# Substitutions in a minibinder against UPF0179 protein MMALV_05770

The target is the archaeal UPF0179 protein MMALV_05770.

Target sequence: MIQLTLVSEDLAKEENRFIYLGPQLECKGCKVKDICLNLEKGSEYRIKKLRKPTHDCDMIEGLVHVVEVEKVSRKAVVEKKIAMEGSRISFQPSECGQVGCPHFYECNPTGVDAGTKVSIETVGEKAECPIGQSRTLVTIM

Starting binder sequence: QRLPVMVRRTVYQLVQEKYRNGLSYREAKKEVKKLKKYLSKEQYRRVKKIIRSAFHGQFPFEQLLQ

Here is the predicted structure of the unmutated complex.
């Protein structure tokens, strides 16, 4: 599904990806903020096409561009026992604070709060866990 | 050129602080300036762009890992 949103001029390039962090408080009075209403917090998007309109954005001291985006799957790490392709799970970020863990970002994906319902799209390799948990790399949607 | 691991983690933490605690773009820029000494000109420019986009609400996480 193709959706419209506003991205900073730095991000306005076909095939760039981003994680949507939800509505930003600093944009409360913005005339064009409603363009982003259909994006899902914590989901990853890919820019498919640049549209012509641009607008000034005081928050970032620069231009924002209207772009077409599509939702894409993103990497995560979950417990092995719930890592089933096609299943829908309630995501639980790890409470692990291990410095140097190679999977820190995937165990604690930005924008995905505890209890968020996600679909497991693919199941990958075992994720090596420094504290010995049985964890698996997946993609979620 | 890959960003240093400590820089990637610092940038990720700044985005998390915005998400969790409302860290302002101005505050984030001050922290990013402290990273300049660990980065080439091109790396620093890339970090500034990532932070600017993330603080607009669109976090280009894959670019952080490249």
């Amino acid at each position: 599904m193709i959706q419209l949103t506003l991205v900073s001029e730095d991000l306005a390039k076909e095939e760039n990806r981003f994680i949507y962090l939800g509505p930003q408080l600093e944009c409360k009075g913005c005339k064009v903020k409603d363009i982003c209403l259909n994006l899902e917090k914590g989901s990853e998007y890919r820019i498919k096409k640049l549209r012509k309109p641009t607008h000034d954005c005081d928050m970032i001291e620069g231009l924002v561009h209207v772009v077409e985006v599509e939702k894409v799957s993103r990497k995560a790490v979950v417990e092995k026992k719930i890592a089933m392709e096609g299943s829908r799970i309630s995501f639980q970020p790890s409470e692990c604070g291990q410095v140097g863990c190679p999977h820190f970002y995937e165990c604690n994906p930005t924008g995905v709060d505890a209890g968020t319902k996600v679909s497991i799209e693919t199941v990958g390799e075992k994720a090596e866990c420094p504290i010995g948990q049985s964890r698996t790399l997946v993609t979620i949607m | 050129q890959r960003l240093p691991v400590m820089v990637r983690r610092t940038v990720y933490q700044l985005v998390q602080e915005k998400y969790r605690n409302g860290l302002s773009y101005r505050e984030a820029k001050k922290e990013v300036k402290k990273l300049k000494k660990y980065l080439s000109k091109e790396q620093y420019r890339r970090v500034k762009k990532i932070i600017r986009s993330a603080f607009h609400g669109q976090f280009p996480f894959e670019q952080l890992l490249q």

All structures and substitution effects described here come from computational prediction, not from measurement.

## Y19H

With the starting sequence as parent, predicted affinity following Y19H is essentially maintained. In the binder's first helix, Y19 rests against target K41 and G111 and hydrogen-bonds to D113. Histidine, another polar ring, makes the same contacts, which may explain the tolerance. The parent sequence stays.

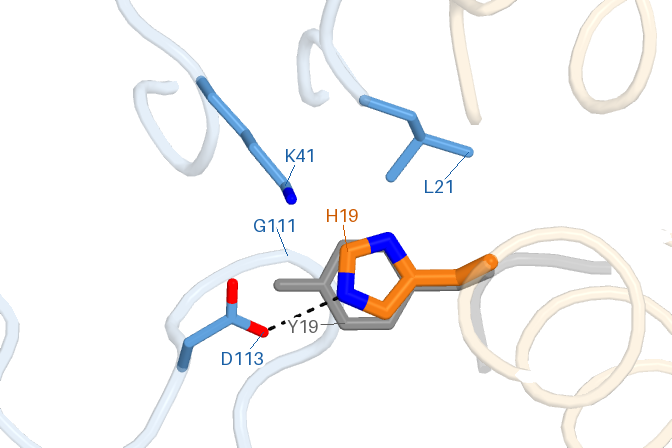
Y19H, with the old side chain in gray, the new one in orange, and target L21, K41, G111 and D113 in blue. These views use one predicted model apiece and draw its polar contacts as dashes; some don't hold up in repeat predictions, and the text doesn't count them.

## R2K/Q63N

Per the model, binding after R2K/Q63N moves neither up nor down appreciably. Binder loop position 2 has no stable contact as either residue, and in the fourth helix N63 only grazes target L11, much as Q63 does. Neither substitution is kept.

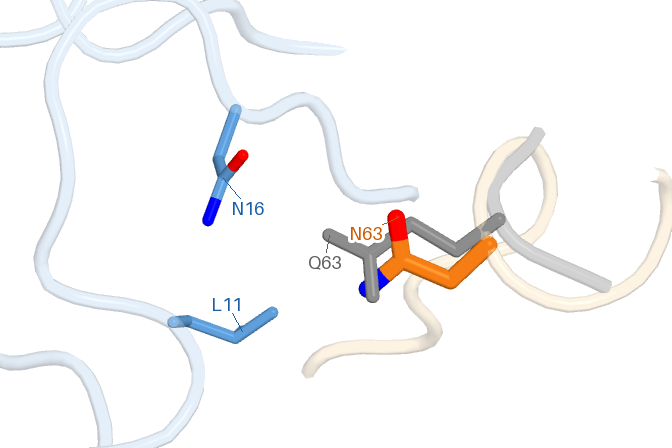
Q63N beside target L11 and N16.

## Q16I

Q16I is predicted to be roughly binding-neutral. Q16, in the binder's first helix, leans on target T110, whereas isoleucine finds no lasting partner. That contact appears dispensable, and the parent sequence is unchanged.

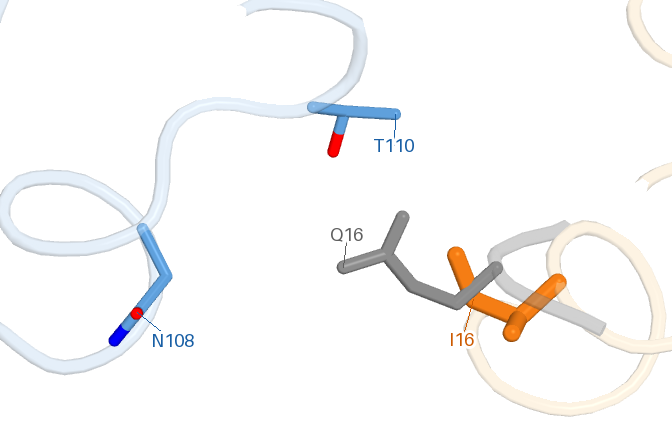
Q16I near target N108 and T110.

## R52P

The R52P variant is expected to bind less strongly than the parent sequence. R52, in the binder's third helix, forms salt bridges with target E9 and D10 and lies against I60; proline merely brushes I60. Proline also lacks the backbone NH that a helix relies on, so the cost may come from disturbing the helix. Arginine stays.

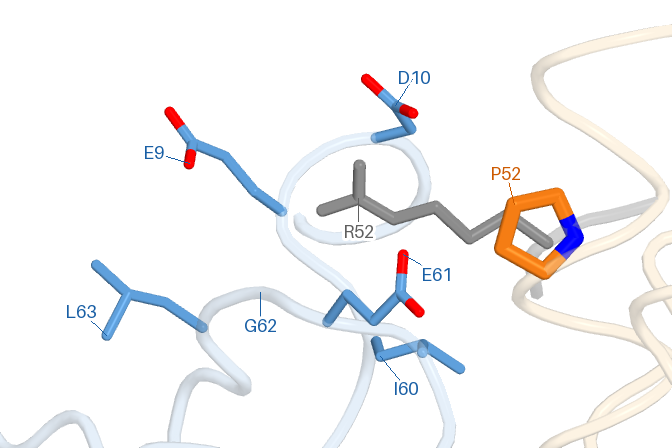
R52P with target E9, D10, I60 and E61.

## F55W/F59L

Applied to this binder, F55W/F59L is predicted to be about neutral for binding. Position 55, in the third helix, remains at the edge of the interface. In the following loop, binder L59 preserves F59's backbone hydrogen bond to target I19 and its packing against L21 and T110, but gives up packing against I19. Binder Y12 also loses its hydrogen bonds to target T110, at no evident net cost. The pair is not retained.

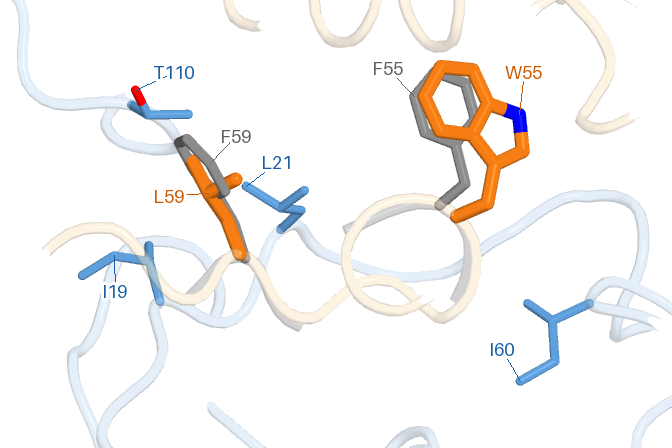
F55W/F59L with target I19, L21, I60 and T110.

## Y25L/F59S

Predicted affinity following Y25L/F59S decreases sharply from that of the parent sequence. In the binder's second helix, leucine loses Y25's contact with target I60. Binder S59 holds the backbone bond and still meets target L21, but no longer covers I19 or T110. Removing aromatic bulk from two largely nonpolar patches plausibly explains the drop, though the two effects cannot be separated. Both substitutions are discarded.

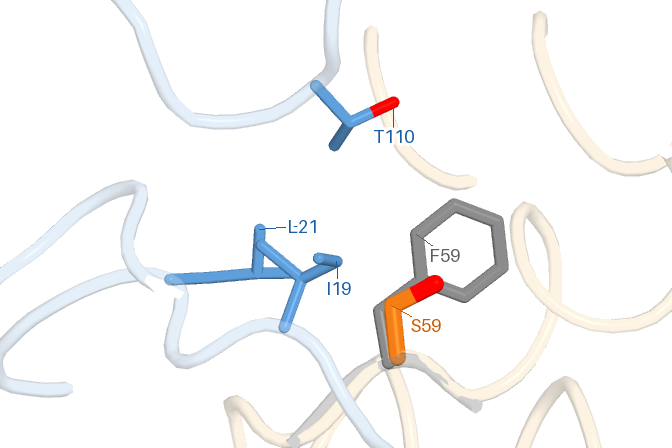
F59S with target I19, L21 and T110.

## Q63S

Modelled binding after Q63S stays about level with the parent sequence. Binder Q63 only skims target L11 and N16, so little seems lost when the shorter serine makes no consistent contact. Glutamine remains.

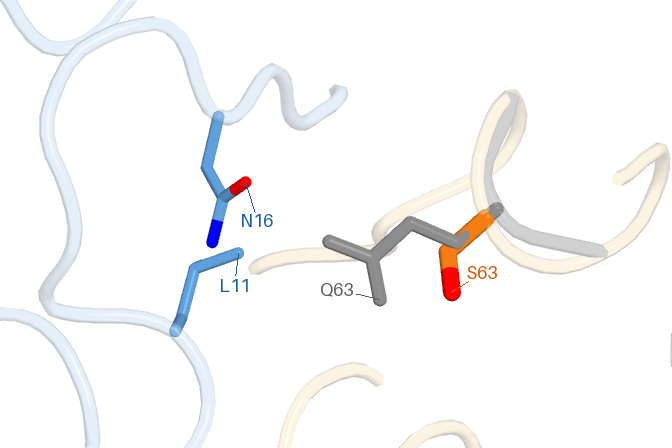
Q63S near target L11 and N16.

## P60I

P60I is a predicted loss for binding. In the binder's loop, isoleucine keeps proline's contact with target L11 and adds F18. Contacts shift along the first helix too: binder V15 and K18 reach target L21, while binder Y12 leaves target T110. Proline's rigidity may set the loop's shape in a way that extra packing cannot replace, and P60 stays.

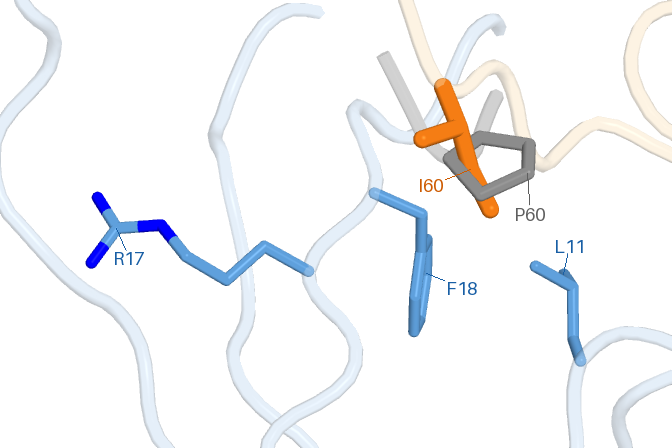
P60I with target L11, R17 and F18.

## Q16S

The Q16S variant is expected to bind about as strongly as the parent sequence. Serine trades glutamine's packing against target T110 for a hydrogen bond to it, apparently an even exchange. It is not adopted.

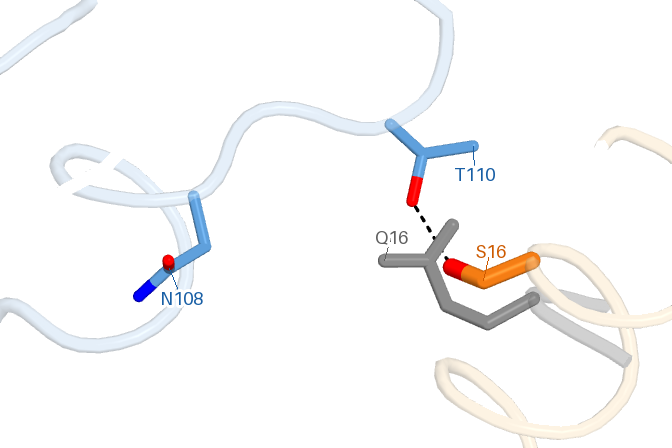
Q16S beside target N108 and T110.

## R52V

In this binder, R52V is predicted to be roughly neutral for binding. Valine gives up the salt bridges to target E9 and D10 and the contact with I60. This suggests that proline's penalty here comes from its backbone effects more than from the missing arginine. The parent sequence keeps R52.

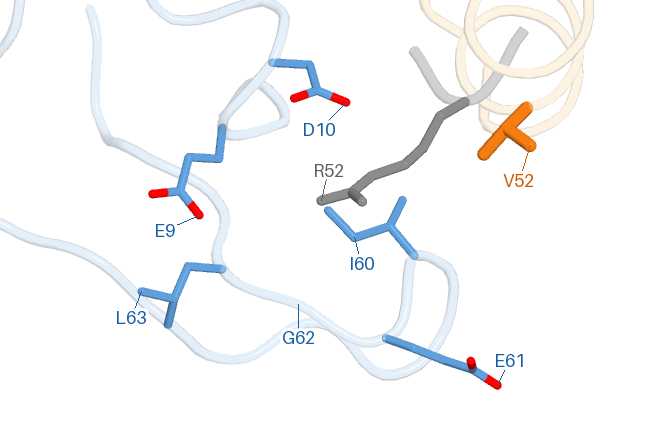
R52V with target E9, D10, I60 and E61.

## Q16N

Computed affinity following Q16N is approximately maintained. Like serine, asparagine replaces packing against target T110 with a hydrogen bond. Binder position 16 looks permissive, and glutamine stays.

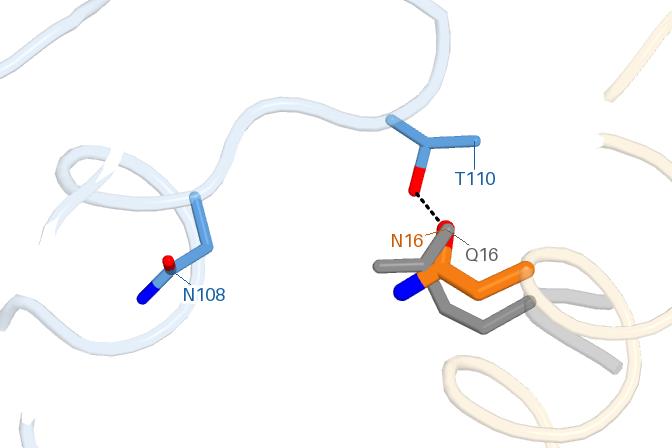
Q16N beside target N108 and T110.

## Q63Y

Per the model, binding after Q63Y moves downward relative to the parent sequence. Tyrosine loses the glancing contact with target L11 and only grazes N16. Elsewhere, binder E62 loses its salt bridge to target R17, and binder Y12 stops packing against target T110. Since smaller residues are tolerated, bulk may be the problem, but the contacts do not settle the cause. The substitution is dropped.

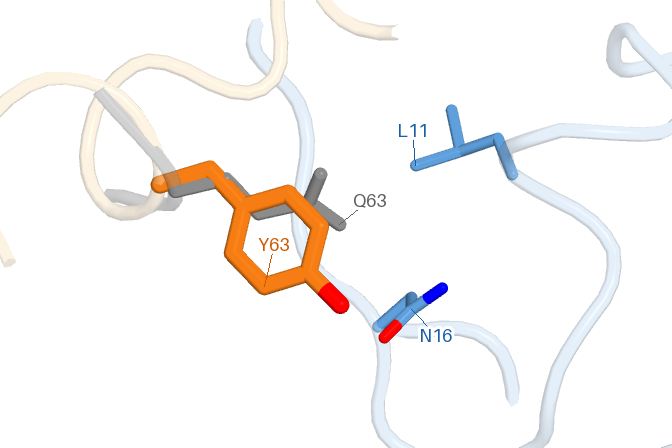
Q63Y near target L11 and N16.

## Y12N/F59D

Y12N/F59D is a large predicted loss for binding. Y12, in the binder's first helix, lies against target F104, Y105 and T110 and hydrogen-bonds to N108 and T110; asparagine retains only the Y105 contact. Binder D59 keeps the backbone bond and still touches target L21, but loses packing against I19 and T110 and puts a charge beside nonpolar side chains. Either substitution could be responsible, and neither is kept.

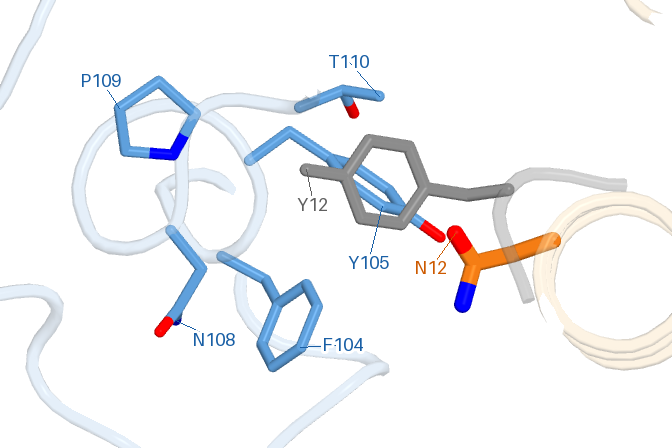
Y12N with target F104, Y105, N108 and T110.

## F59Y/F61L

The F59Y/F61L variant is predicted to bind more strongly and becomes the parent sequence. Binder Y59 preserves phenylalanine's backbone bond and its packing against target I19, L21 and T110. In the fourth helix, binder L61 meets target I19 and Y105, as F61 does.

The contacts change elsewhere: binder Q16 gains a hydrogen bond to target T110 as binder Y12 lets go of it, and binder S53 settles against target L11. A subtly different fit may underlie the gain, but the contacts do not clearly explain it, and neither substitution can be credited alone.

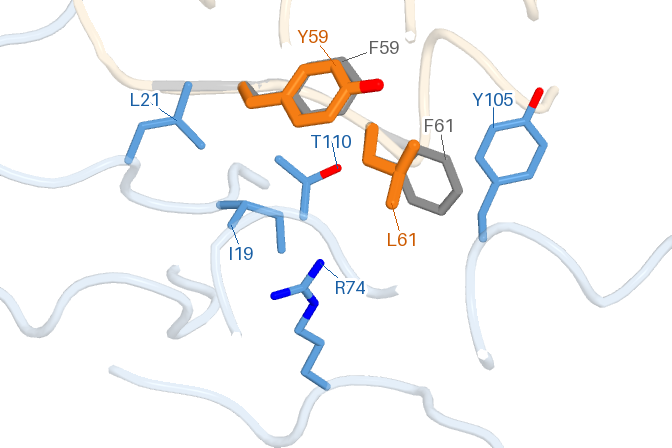
F59Y/F61L with target I19, L21, R74, Y105 and T110.

## R9Y

Applied to the new parent sequence, R9Y is predicted to benefit binding. R9, in the binder's first helix, rests against target V99. Tyrosine keeps that contact, adds F104 and makes a backbone-mediated hydrogen bond with target Y105. An aromatic ring probably suits this hydrophobic patch better than a flexible, charged side chain. R9Y is carried forward.

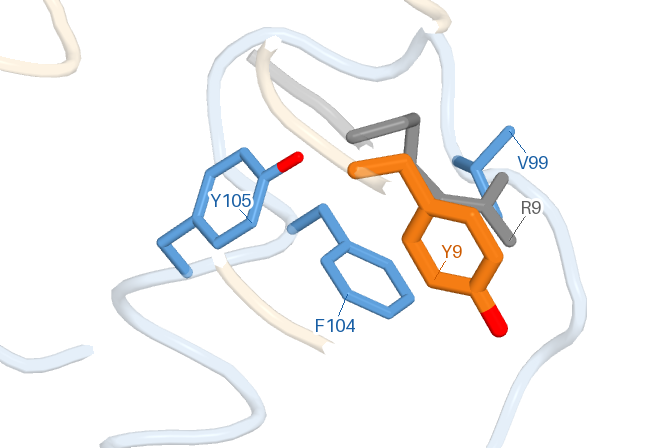
R9Y with target V99, F104 and Y105.

## K18R

Predicted affinity following K18R increases over that of the parent sequence. At this first-helix position, both residues hydrogen-bond to target Q24 and form a salt bridge with E26. Binder Q16 and Y19 gain packing against target T110, while binder E62 loses its salt bridge to target R17. Arginine's broad guanidinium group may engage the same partners with better geometry. K18R joins the parent sequence.

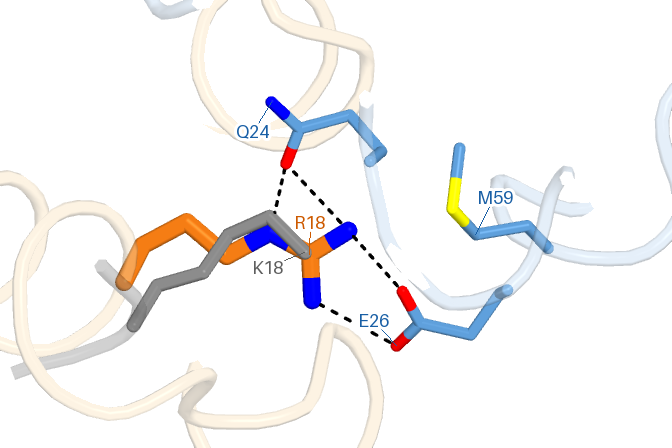
K18R with target Q24, E26 and M59.

## Y19Q

Per the model, binding after Y19Q shows little movement either way. Binder Y19 now lies across target L21, K41, T110, G111 and D113, hydrogen-bonding to the last two. Glutamine keeps only L21, and binder Q16 also disengages from target T110. The contacts do not explain why this costs so little. Y19 stays.

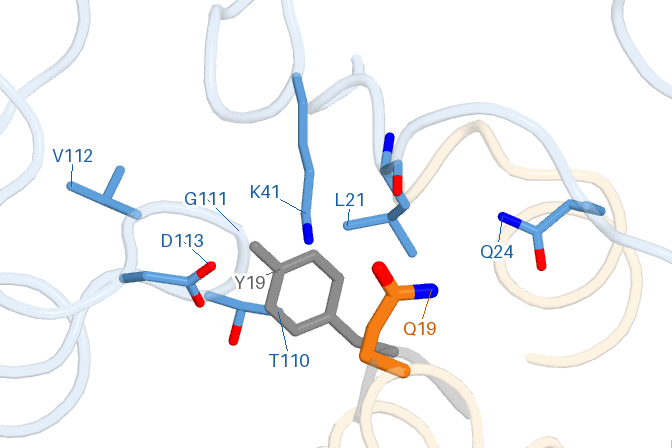
Y19Q with target L21, K41, T110, G111 and D113.

## The final sequence and what the target wants

The best design combines R9Y/K18R/F59Y/F61L. It is predicted to bind far better than the starting sequence, with a confidently modelled interface.

Final binder sequence: QRLPVMVRYTVYQLVQERYRNGLSYREAKKEVKKLKKYLSKEQYRRVKKIIRSAFHGQYPLEQLLQ

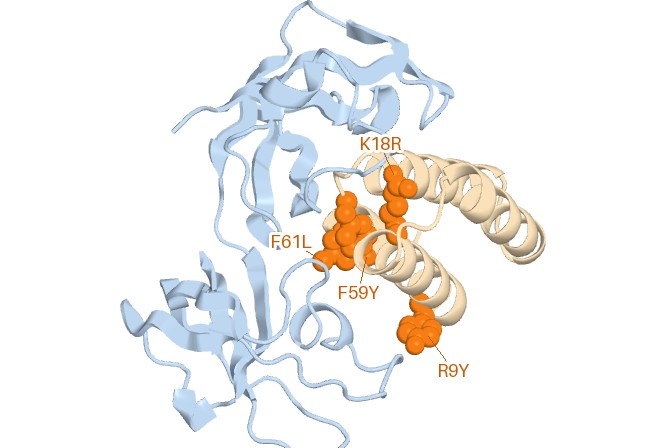
The final complex, with the target in pale blue, the binder in pale orange and side chains that differ from the start as orange spheres.

The predictions favor a binder loop that pairs with the target's backbone, through binder G57 to target L21 and binder position 59 to target I19. They favor proline at 60 and a large, mostly nonpolar side chain at 59, with tyrosine alongside L61 faring best. Binder H56 and Q58 also sit in the interface, but are untested.

On the binder's first helix, the favored residues are aromatics at 9 and 12, facing target F104 and Y105, and arginine at 18, facing target Q24 and E26. On the second, binder Y25 covers target I60. The evidence for Y12, Y25 and position 59 comes only from paired substitutions.

Binder positions 16, 19 and 52 tolerate some change despite their contacts. The predictions argue against proline at helical position 52, isoleucine at 60, tyrosine at 63, and designs that combine a small polar or charged residue at 59 with the loss of the aromatic at 12 or 25.